# Nanobody mutations against an Acinetobacter OmpA-like domain

The target was an OmpA-like domain-containing protein from an unclassified Acinetobacter.

Target sequence: MIPVNFRLNTQFSLNQAEQQIIDAVLKNRIIEFESGSAILAASGVQILDEMAVVLKRVRGKKVKILGHTDSSGDADKNIILSQQRADAVKTYLIHKNIPAESLSTEGLGSNKPVADNTTSEGRKKNRRIEFEVL

Starting nanobody, numbered sequentially along the chain: QVQLQESGGGLVQPGGSLRLSCAASGFTLKDYAMRWYRQAPGEEREFVAFIGRKPDLTNYADSVKGRFTISRDNGKNTLYLQMNSLKPEDTAVYFCVATDKDGDQSWGQGTQVTVSS

This is the structural model for those sequences.
Amino acid sequence: MIPVNFRLNTQFSLNQAEQQIIDAVLKNRIIEFESGSAILAASGVQILDEMAVVLKRVRGKKVKILGHTDSSGDADKNIILSQQRADAVKTYLIHKNIPAESLSTEGLGSNKPVADNTTSEGRKKNRRIEFEVL
Amino acid sequence: QVQLQESGGGLVQPGGSLRLSCAASGFTLKDYAMRWYRQAPGEEREFVAFIGRKPDLTNYADSVKGRFTISRDNGKNTLYLQMNSLKPEDTAVYFCVATDKDGDQSWGQGTQVTVSS
Repeated sequence: MIPVNFRLNTQFSLNQAEQQIIDAVLKNRIIEFESGSAILAASGVQILDEMAVVLKRVRGKKVKILGHTDSSGDADKNIILSQQRADAVKTYLIHKNIPAESLSTEGLGSNKPVADNTTSEGRKKNRRIEFEVL
Repeated sequence: QVQLQESGGGLVQPGGSLRLSCAASGFTLKDYAMRWYRQAPGEEREFVAFIGRKPDLTNYADSVKGRFTISRDNGKNTLYLQMNSLKPEDTAVYFCVATDKDGDQSWGQGTQVTVSS
């Protein structure tokens, strides 16, 4: 059991403002990839351009990039895909001059759903990238 | 009572090799997806390698791809990480991690790898 928010509780007050700024960039939008791949779609690139601007303003903080899938298909392939997607996001942000040492990645596959995997709308919400200030 | 015990760490010169082992007890390794993570002093844990329950499903961090090989021997209930062409930036504590069918992770205590001349 690894709820990321649970393990970071002791730093909650120190990082809350930065986390809120980062969450505001997402505005409940989904960083999208081409189907079944780690290739960023144009809409995902637009969100990451906005994220890069904000990340330059929260310098000195480390950020974990968490990849997630819906529950469709093989659980282990989903872990691999989500890791590759998180890595693609990191690579893009490095190209936007975010220091590599400030970014880490983790692919969680379908293990941490936030919505109902039995519905198309729920699966879309589960196919997501999250950012966590550390 | 899942338990993971890493071994095989140590001091090695740049360009050298090490083979890490992760012995599992209290469960059957074949039923778990397995990972290696590493953590350098003052840094967050970093993904290194993944092997799925099916033996050909592997993935690697770009920083180790081509140099490190993850494998498992389900008969010995042991996970391995073969580390070749080691660099000073590979210096870290290495952890093995088991993920069950519910997504819950169990972590070993780690083994130190130091790459220094």

All structures and effects on binding described here were computed predictions, not laboratory measurements.

## Alanine 33 to serine and aspartate 56 to serine

In the starting binder, Ala33 of CDR1 grazed target Asp76, while Asp56 of CDR2 had no lasting contact. With serine at both positions, the modelled interaction got stronger, and this mutant became the best design so far. Ser33 lightly touched target Asp76 and Ile79, and Ser56 found no steady partner. These small differences did not explain the gain or show which mutation supplied it.

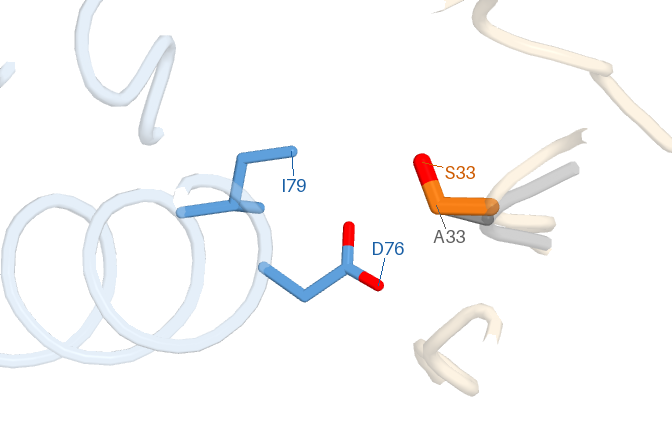
Alanine 33 to serine beside target Asp76 and Ile79, with the old side chain gray, the new one orange and target residues blue. In every panel, a dashed line is a polar contact in that particular model; the text follows the consensus of the predictions, so the two can differ.

## Phenylalanine 50 to tyrosine and arginine 53 to lysine

The binder's Phe50, in CDR2, lay against target Asp76, Ile79 and Ile80. Arg53, in the same loop, held that aspartate through a salt bridge and a backbone hydrogen bond. The two mutations made the modelled interaction much weaker and were dropped. No reliable placement emerged. Although both changes were conservative, the added hydroxyl may have suited the isoleucines poorly, or lysine may have lacked arginine's hydrogen-bonding geometry.

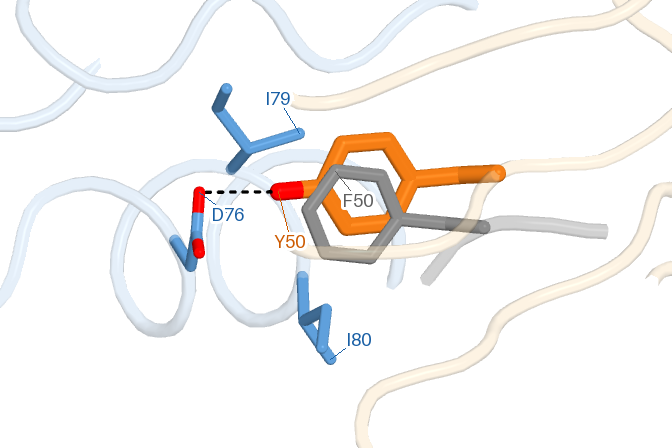
Phenylalanine 50 to tyrosine, with target Asp76, Ile79 and Ile80.

## Arginine 35 to tryptophan

Binder Arg35, in CDR1, formed a hydrogen bond to the backbone of target Gly107. Tryptophan here weakened the modelled interaction and was not kept. The ring rested on target Ile79, but the hydrogen bond was gone. Binder Asn59 also lost its packing against target Ile80, and binder Asp62 came near the like-charged target Asp87, suggesting that the bulk disturbed the wider fit.

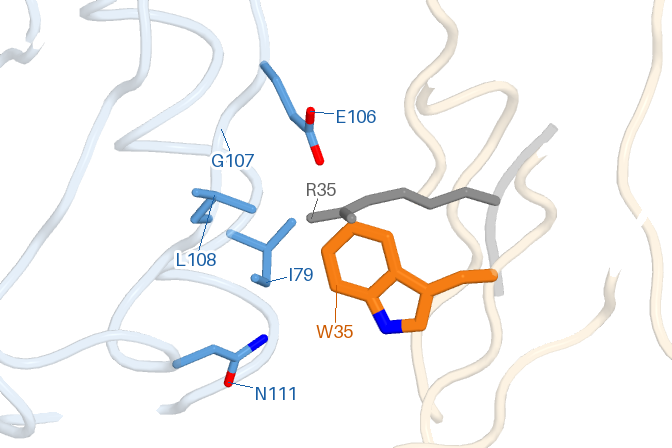
Arginine 35 to tryptophan, with target Ile79, Glu106 and Gly107.

## Threonine 99 to leucine

Thr99, in the binder's CDR3, only brushed target Asn111. The modelled interaction grew stronger with leucine, making this mutant the best design so far. Leu99 settled against target Ile79, so the gain probably came from covering more of that hydrophobic side chain.

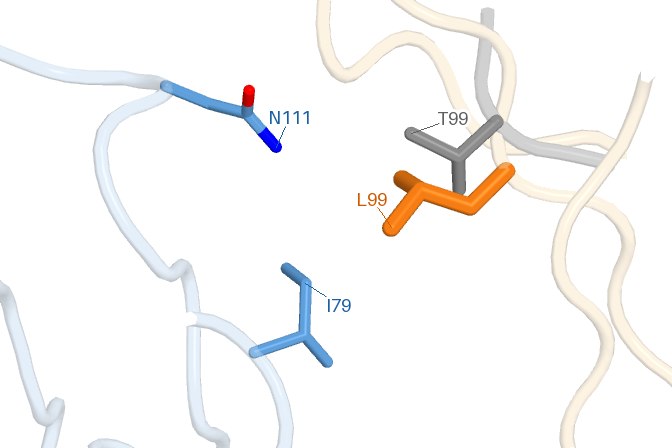
Threonine 99 to leucine, with target Ile79 and Asn111.

## Asparagine 59 to leucine and glycine 103 to asparagine

Binder Asn59, in CDR2, lay against target Ile80 and hydrogen-bonded to target Gln84, while Gly103 of CDR3 grazed target Asn111. This mutant had a weaker modelled interaction and was set aside.

Leu59 contacted target Ile79, Ile80 and Gln83, and Asn103 hydrogen-bonded to the target backbone at Ser110 and Asn111. However, the binder shifted. It gained some packing elsewhere, but its Phe47 came off target Gln83 and its Leu99 off target Ile79. The new contacts apparently did not repay these losses and the missing bond to Gln84.

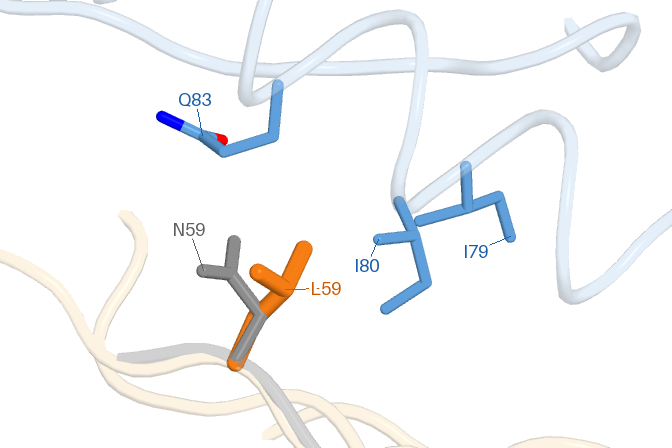
Asparagine 59 to leucine, with target Ile79, Ile80 and Gln83 and the old binder laid onto the new pose.

## Glycine 52 to leucine and arginine 53 to asparagine

Both CDR2 residues met target Asp76, Gly52 only faintly and Arg53 through its salt bridge and backbone hydrogen bond. The modelled interaction became far weaker, and neither mutation was retained. The binder could not be placed with confidence. Loss of the positive charge, crowding where glycine had left room, or both could have been responsible.

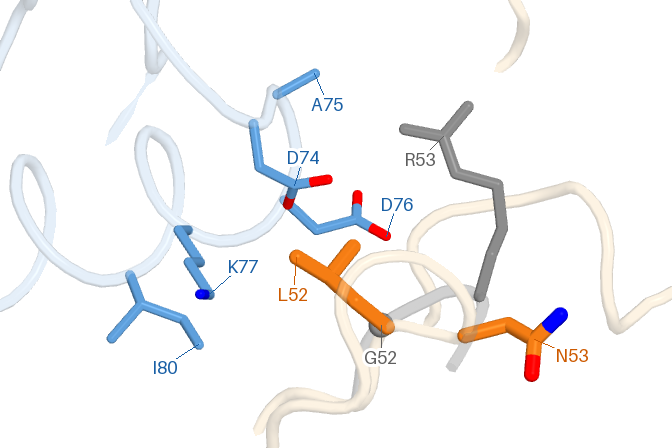
Glycine 52 to leucine and arginine 53 to asparagine, overlaid on the earlier pose near target Asp76, Lys77 and Ile80.

## Arginine 35 to tryptophan and lysine 54 to histidine

In the best design so far, binder Arg35 formed a salt bridge with target Glu106 as well as its bond to target Gly107. Lys54 of CDR2 skimmed target Asp76. Together the mutations weakened the modelled interaction greatly and were discarded. The complex had no dependable arrangement. Tryptophan had already been unfavorable alone in an earlier design, but histidine may have added to the damage.

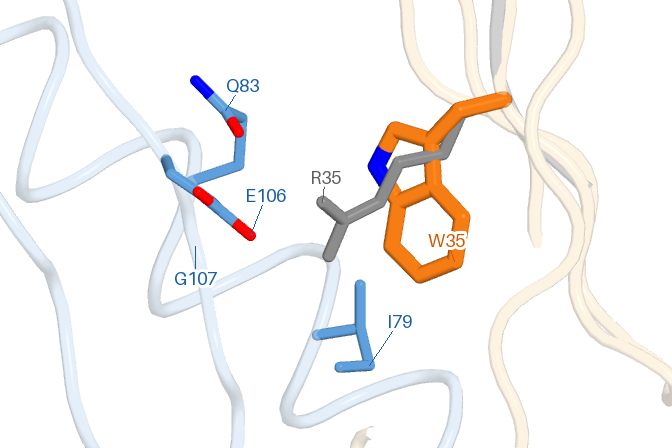
Arginine 35 to tryptophan, overlaid on the earlier pose with target Ile79, Gln83, Glu106 and Gly107.

## Phenylalanine 50 to methionine and glycine 103 to leucine

Binder Phe50 covered target Asp76, Ile79 and Ile80, whereas binder Gly103 hardly reached target Asn111. A much weaker modelled interaction ruled this mutant out. Its position on the target was uncertain. Flexible methionine may have been a poor substitute for a flat ring, although leucine could also have strained CDR3.

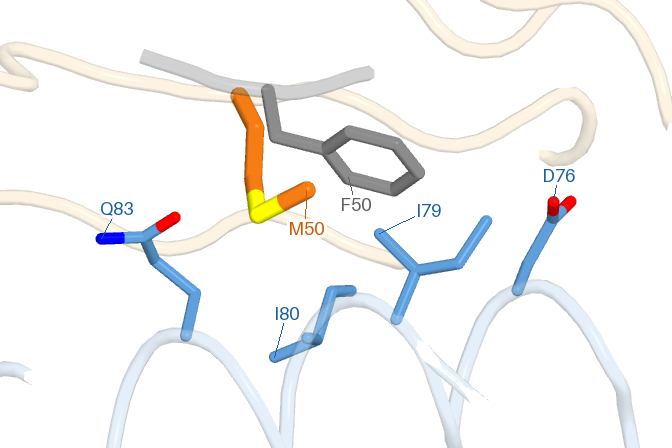
Phenylalanine 50 to methionine, with target Asp76, Ile79, Ile80 and Gln83.

## Phenylalanine 50 to leucine and leucine 99 to glutamate

The binder's Phe50 and Leu99 both pressed against target Ile79, with the ring also reaching target Asp76 and Ile80. Replacing them left the modelled interaction far weaker, so both original residues stayed. No trustworthy pose was found. Shrinking one hydrophobic side chain and putting a charge on the other plausibly left Ile79 poorly covered.

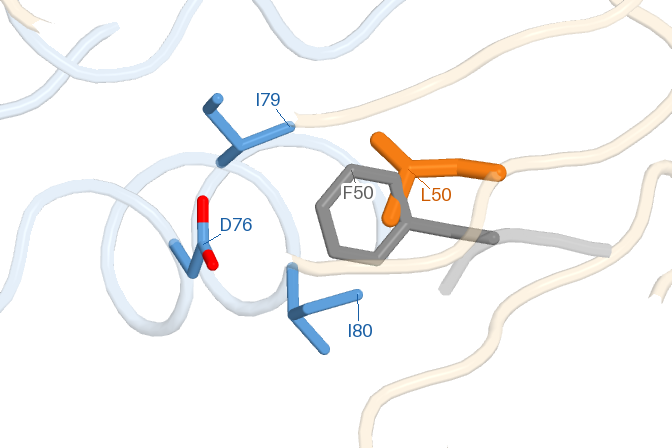
Phenylalanine 50 to leucine, with target Asp76, Ile79 and Ile80.

## Lysine 54 to leucine

Binder Lys54 made only glancing contact with target Asp76. With leucine the modelled interaction got weaker, and lysine was retained. Leu54 touched the aspartate just as lightly, so the contacts offered no explanation. A longer-range attraction between opposite charges may have been lost.

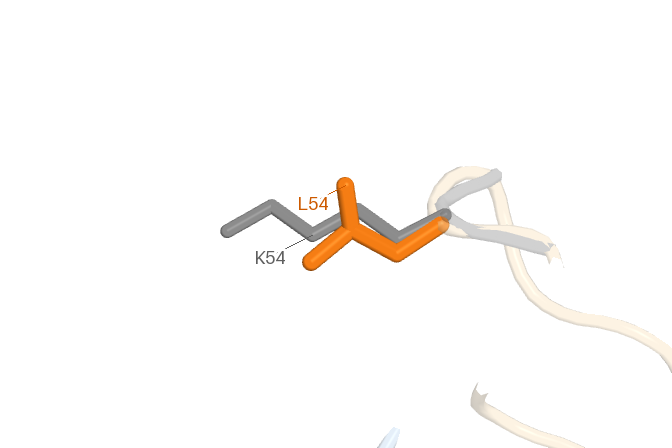
Lysine 54 to leucine, with no target residue close enough to be drawn.

## Arginine 35 to tyrosine

Arg35 linked the binder to the target's Glu106 side chain and Gly107 backbone. Tyrosine alone made the modelled interaction much weaker and was rejected. The mutant had no reliable pose. Taken with the tryptophan results, this suggested that a bulky aromatic ring fitted badly here.

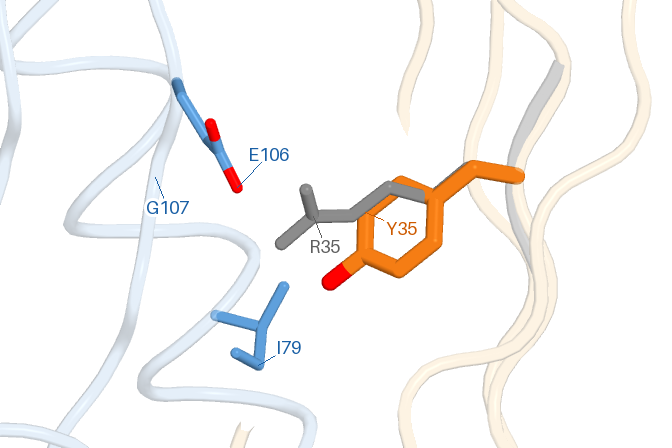
Arginine 35 to tyrosine, overlaid on the earlier pose with target Ile79, Glu106 and Gly107.

## Phenylalanine 50 to tyrosine and glycine 52 to arginine

Binder Phe50 sat on target Asp76, Ile79 and Ile80, and binder Gly52 just reached the same aspartate. The modelled interaction weakened sharply, and the pair was dropped. The binder's placement was unresolved. Arginine might in principle have paired with Asp76, but its bulk, the tyrosine hydroxyl or both probably spoiled the fit against this helix.

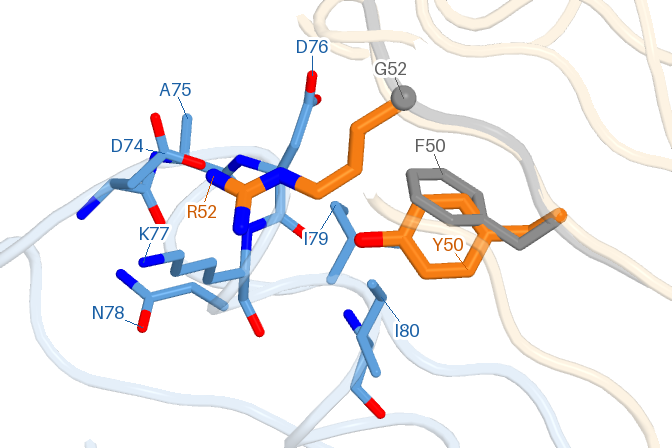
Phenylalanine 50 to tyrosine and glycine 52 to arginine, overlaid on the earlier pose beside target Asp74 through Ile80.

## Arginine 35 to lysine and threonine 58 to leucine

Binder Arg35 engaged target Glu106 and Gly107, while Thr58 of CDR2 brushed target Ile80. The modelled interaction came out stronger, and this mutant became the best design so far. Lys35 only grazed target Ile79 and Gly107, and Leu58 stayed in slight contact with target Ile80. The contacts did not account for the gain, and neither mutation was tested alone, but arginine's salt bridge and hydrogen bond appeared dispensable.

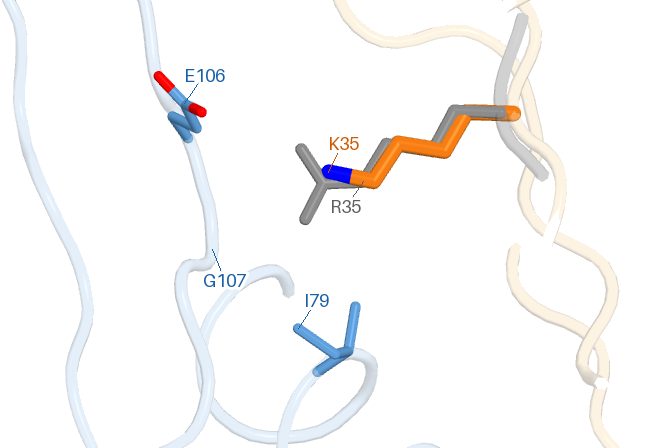
Arginine 35 to lysine, with target Ile79, Glu106 and Gly107.

## Glutamine 105 to arginine

Gln105, in the binder's CDR3, hydrogen-bonded to target Glu106. Arginine left the modelled interaction about the same and was not adopted. Arg105 made a salt bridge with Glu106, and binder Lys35 gained a hydrogen bond to the target's Gly107 backbone. These gains may have been offset by lost packing, both of binder Glu44 against target Lys62 and Ser104 and of binder Leu99 against target Ile79.

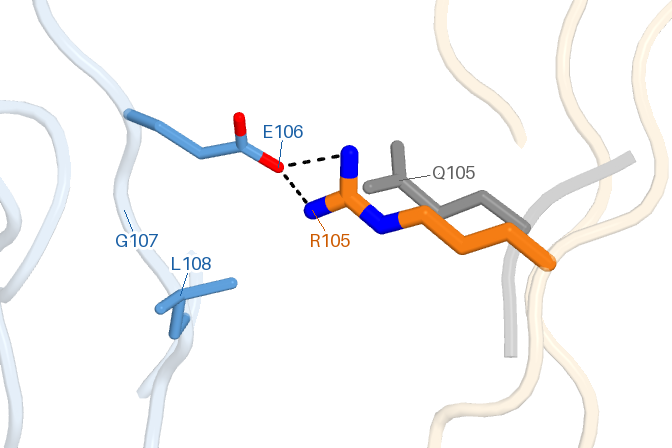
Glutamine 105 to arginine, with target Glu106, Gly107 and Leu108.

## Phenylalanine 50 to methionine and glycine 52 to arginine

The binder's Phe50 still rested on target Asp76, Ile79 and Ile80, with its Gly52 at the fringe of that aspartate. This mutant's modelled interaction was far weaker, and it went no further. No convincing complex was predicted. Losing the ring or filling the space beside glycine could each have disrupted the fit of CDR2.

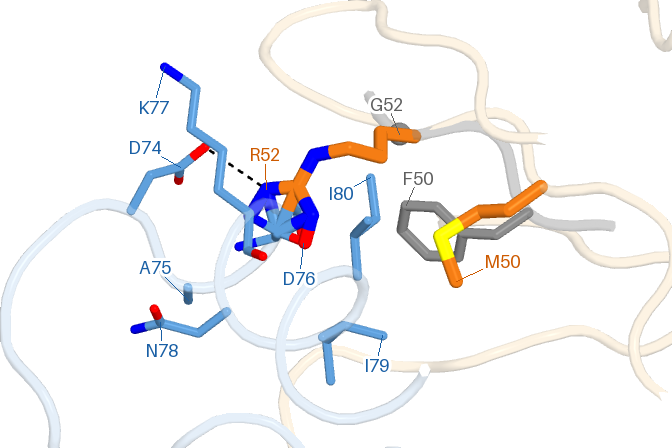
Phenylalanine 50 to methionine and glycine 52 to arginine, with target Asp74 through Ile80.

## Lysine 35 to arginine and asparagine 59 to phenylalanine

Binder Lys35 lightly touched target Ile79 and Gly107. Binder Asn59 lay against target Ile80 and Gln84, hydrogen-bonding to the latter. The mutations produced a much weaker modelled interaction and were not carried forward.

Arg35 regained its bond to the target's Gly107 backbone. Phe59 contacted target Ile80, Gln83 and Gln84 without a hydrogen bond, and binder Glu44 came off target Ser104. Earlier best designs had tolerated Arg35, so the loss of asparagine seemed the likelier main cause, although the reversion may have contributed.

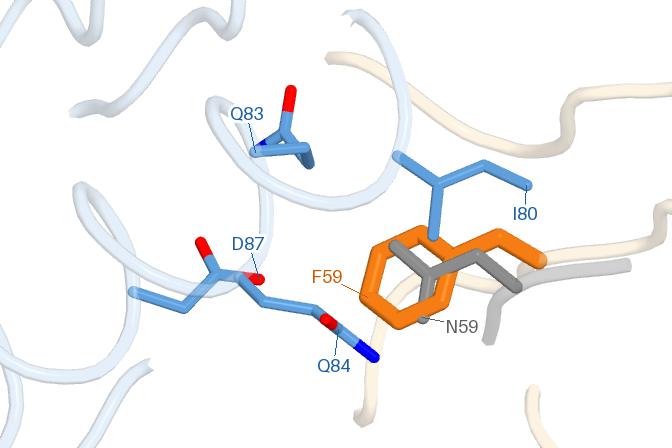
Asparagine 59 to phenylalanine, with target Ile80, Gln83, Gln84 and Asp87.

## Lysine 35 to leucine and glutamine 105 to arginine

Binder Lys35 had only marginal contact with target Ile79 and Gly107, and binder Gln105 hydrogen-bonded to target Glu106. The modelled interaction was essentially unchanged, so the best design so far stood. Leu35 had no steady partner, while Arg105 formed a salt bridge with target Glu106 and a hydrogen bond to the backbone of target Gly107. Arg105 alone had fared similarly, implying that the charge at position 35 mattered little in this setting.

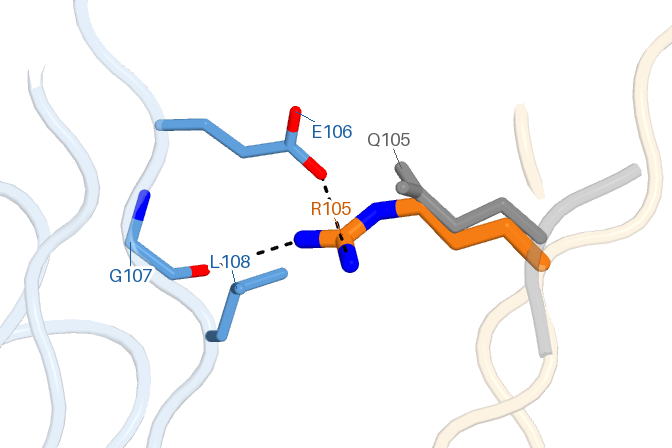
Glutamine 105 to arginine, beside target Glu106, Gly107 and Leu108.

## Serine 33 to lysine and aspartate 102 to histidine

Binder Ser33 by now hydrogen-bonded to target Asp76, and Asp102 of CDR3 skimmed target Asn111. The modelled interaction got weaker, and the mutant was dropped. Lys33 lay against target Asp76 and Ile79 and formed a salt bridge with the aspartate, while His102 remained peripheral. Despite added contacts from binder Lys35 and Leu57, binder Leu99 lost its packing on Ile79. Lysine may have displaced it, though an effect of histidine could not be excluded.

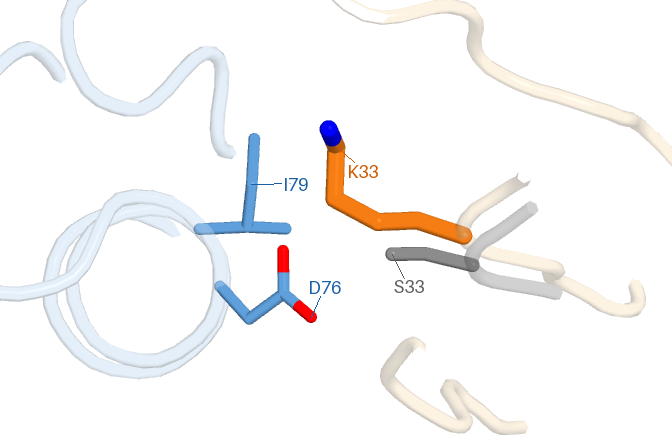
Serine 33 to lysine, with target Asp76 and Ile79.

## The final design and what the predictions favored

The best design overall carried alanine 33 to serine, arginine 35 to lysine, aspartate 56 to serine, threonine 58 to leucine and threonine 99 to leucine. Its modelled interaction was much stronger than that of the starting nanobody, and its interface was predicted with confidence.

Final sequence: QVQLQESGGGLVQPGGSLRLSCAASGFTLKDYSMKWYRQAPGEEREFVAFIGRKPSLLNYADSVKGRFTISRDNGKNTLYLQMNSLKPEDTAVYFCVALDKDGDQSWGQGTQVTVSS

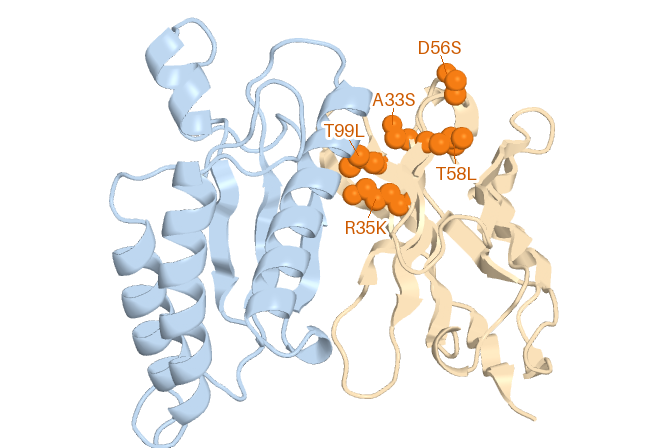
The final complex, with the target pale blue, the binder pale orange and side chains that differ from the start as orange spheres.

The predictions favored hydrophobic cover for target Ile79 and Ile80, supplied by binder Phe50 and, on Ile79, by binder Leu99, the only mutation shown to help alone. Around this patch they favored polar partners: binder Ser33 and the positive Arg53 for target Asp76, and binder Asn59 for target Gln84. Binder Gln105 hydrogen-bonded to target Glu106, where a salt bridge brought no net gain. Binder Leu57 met target Lys77, while the framework placed Phe47 on target Gln83 and Gly42 and Glu44 at target Lys62.

The predictions disfavored aromatic rings at binder position 35 and leucine at 54. Mutants with a hydrophobic residue at 59 also lost ground, and all those replacing Phe50, Gly52 or Arg53 had much weaker modelled interactions, although these changes always came in pairs. Overall, the predictions favored preserving this CDR2 core and avoiding new contacts made at the expense of existing packing on target Ile79 and Ile80.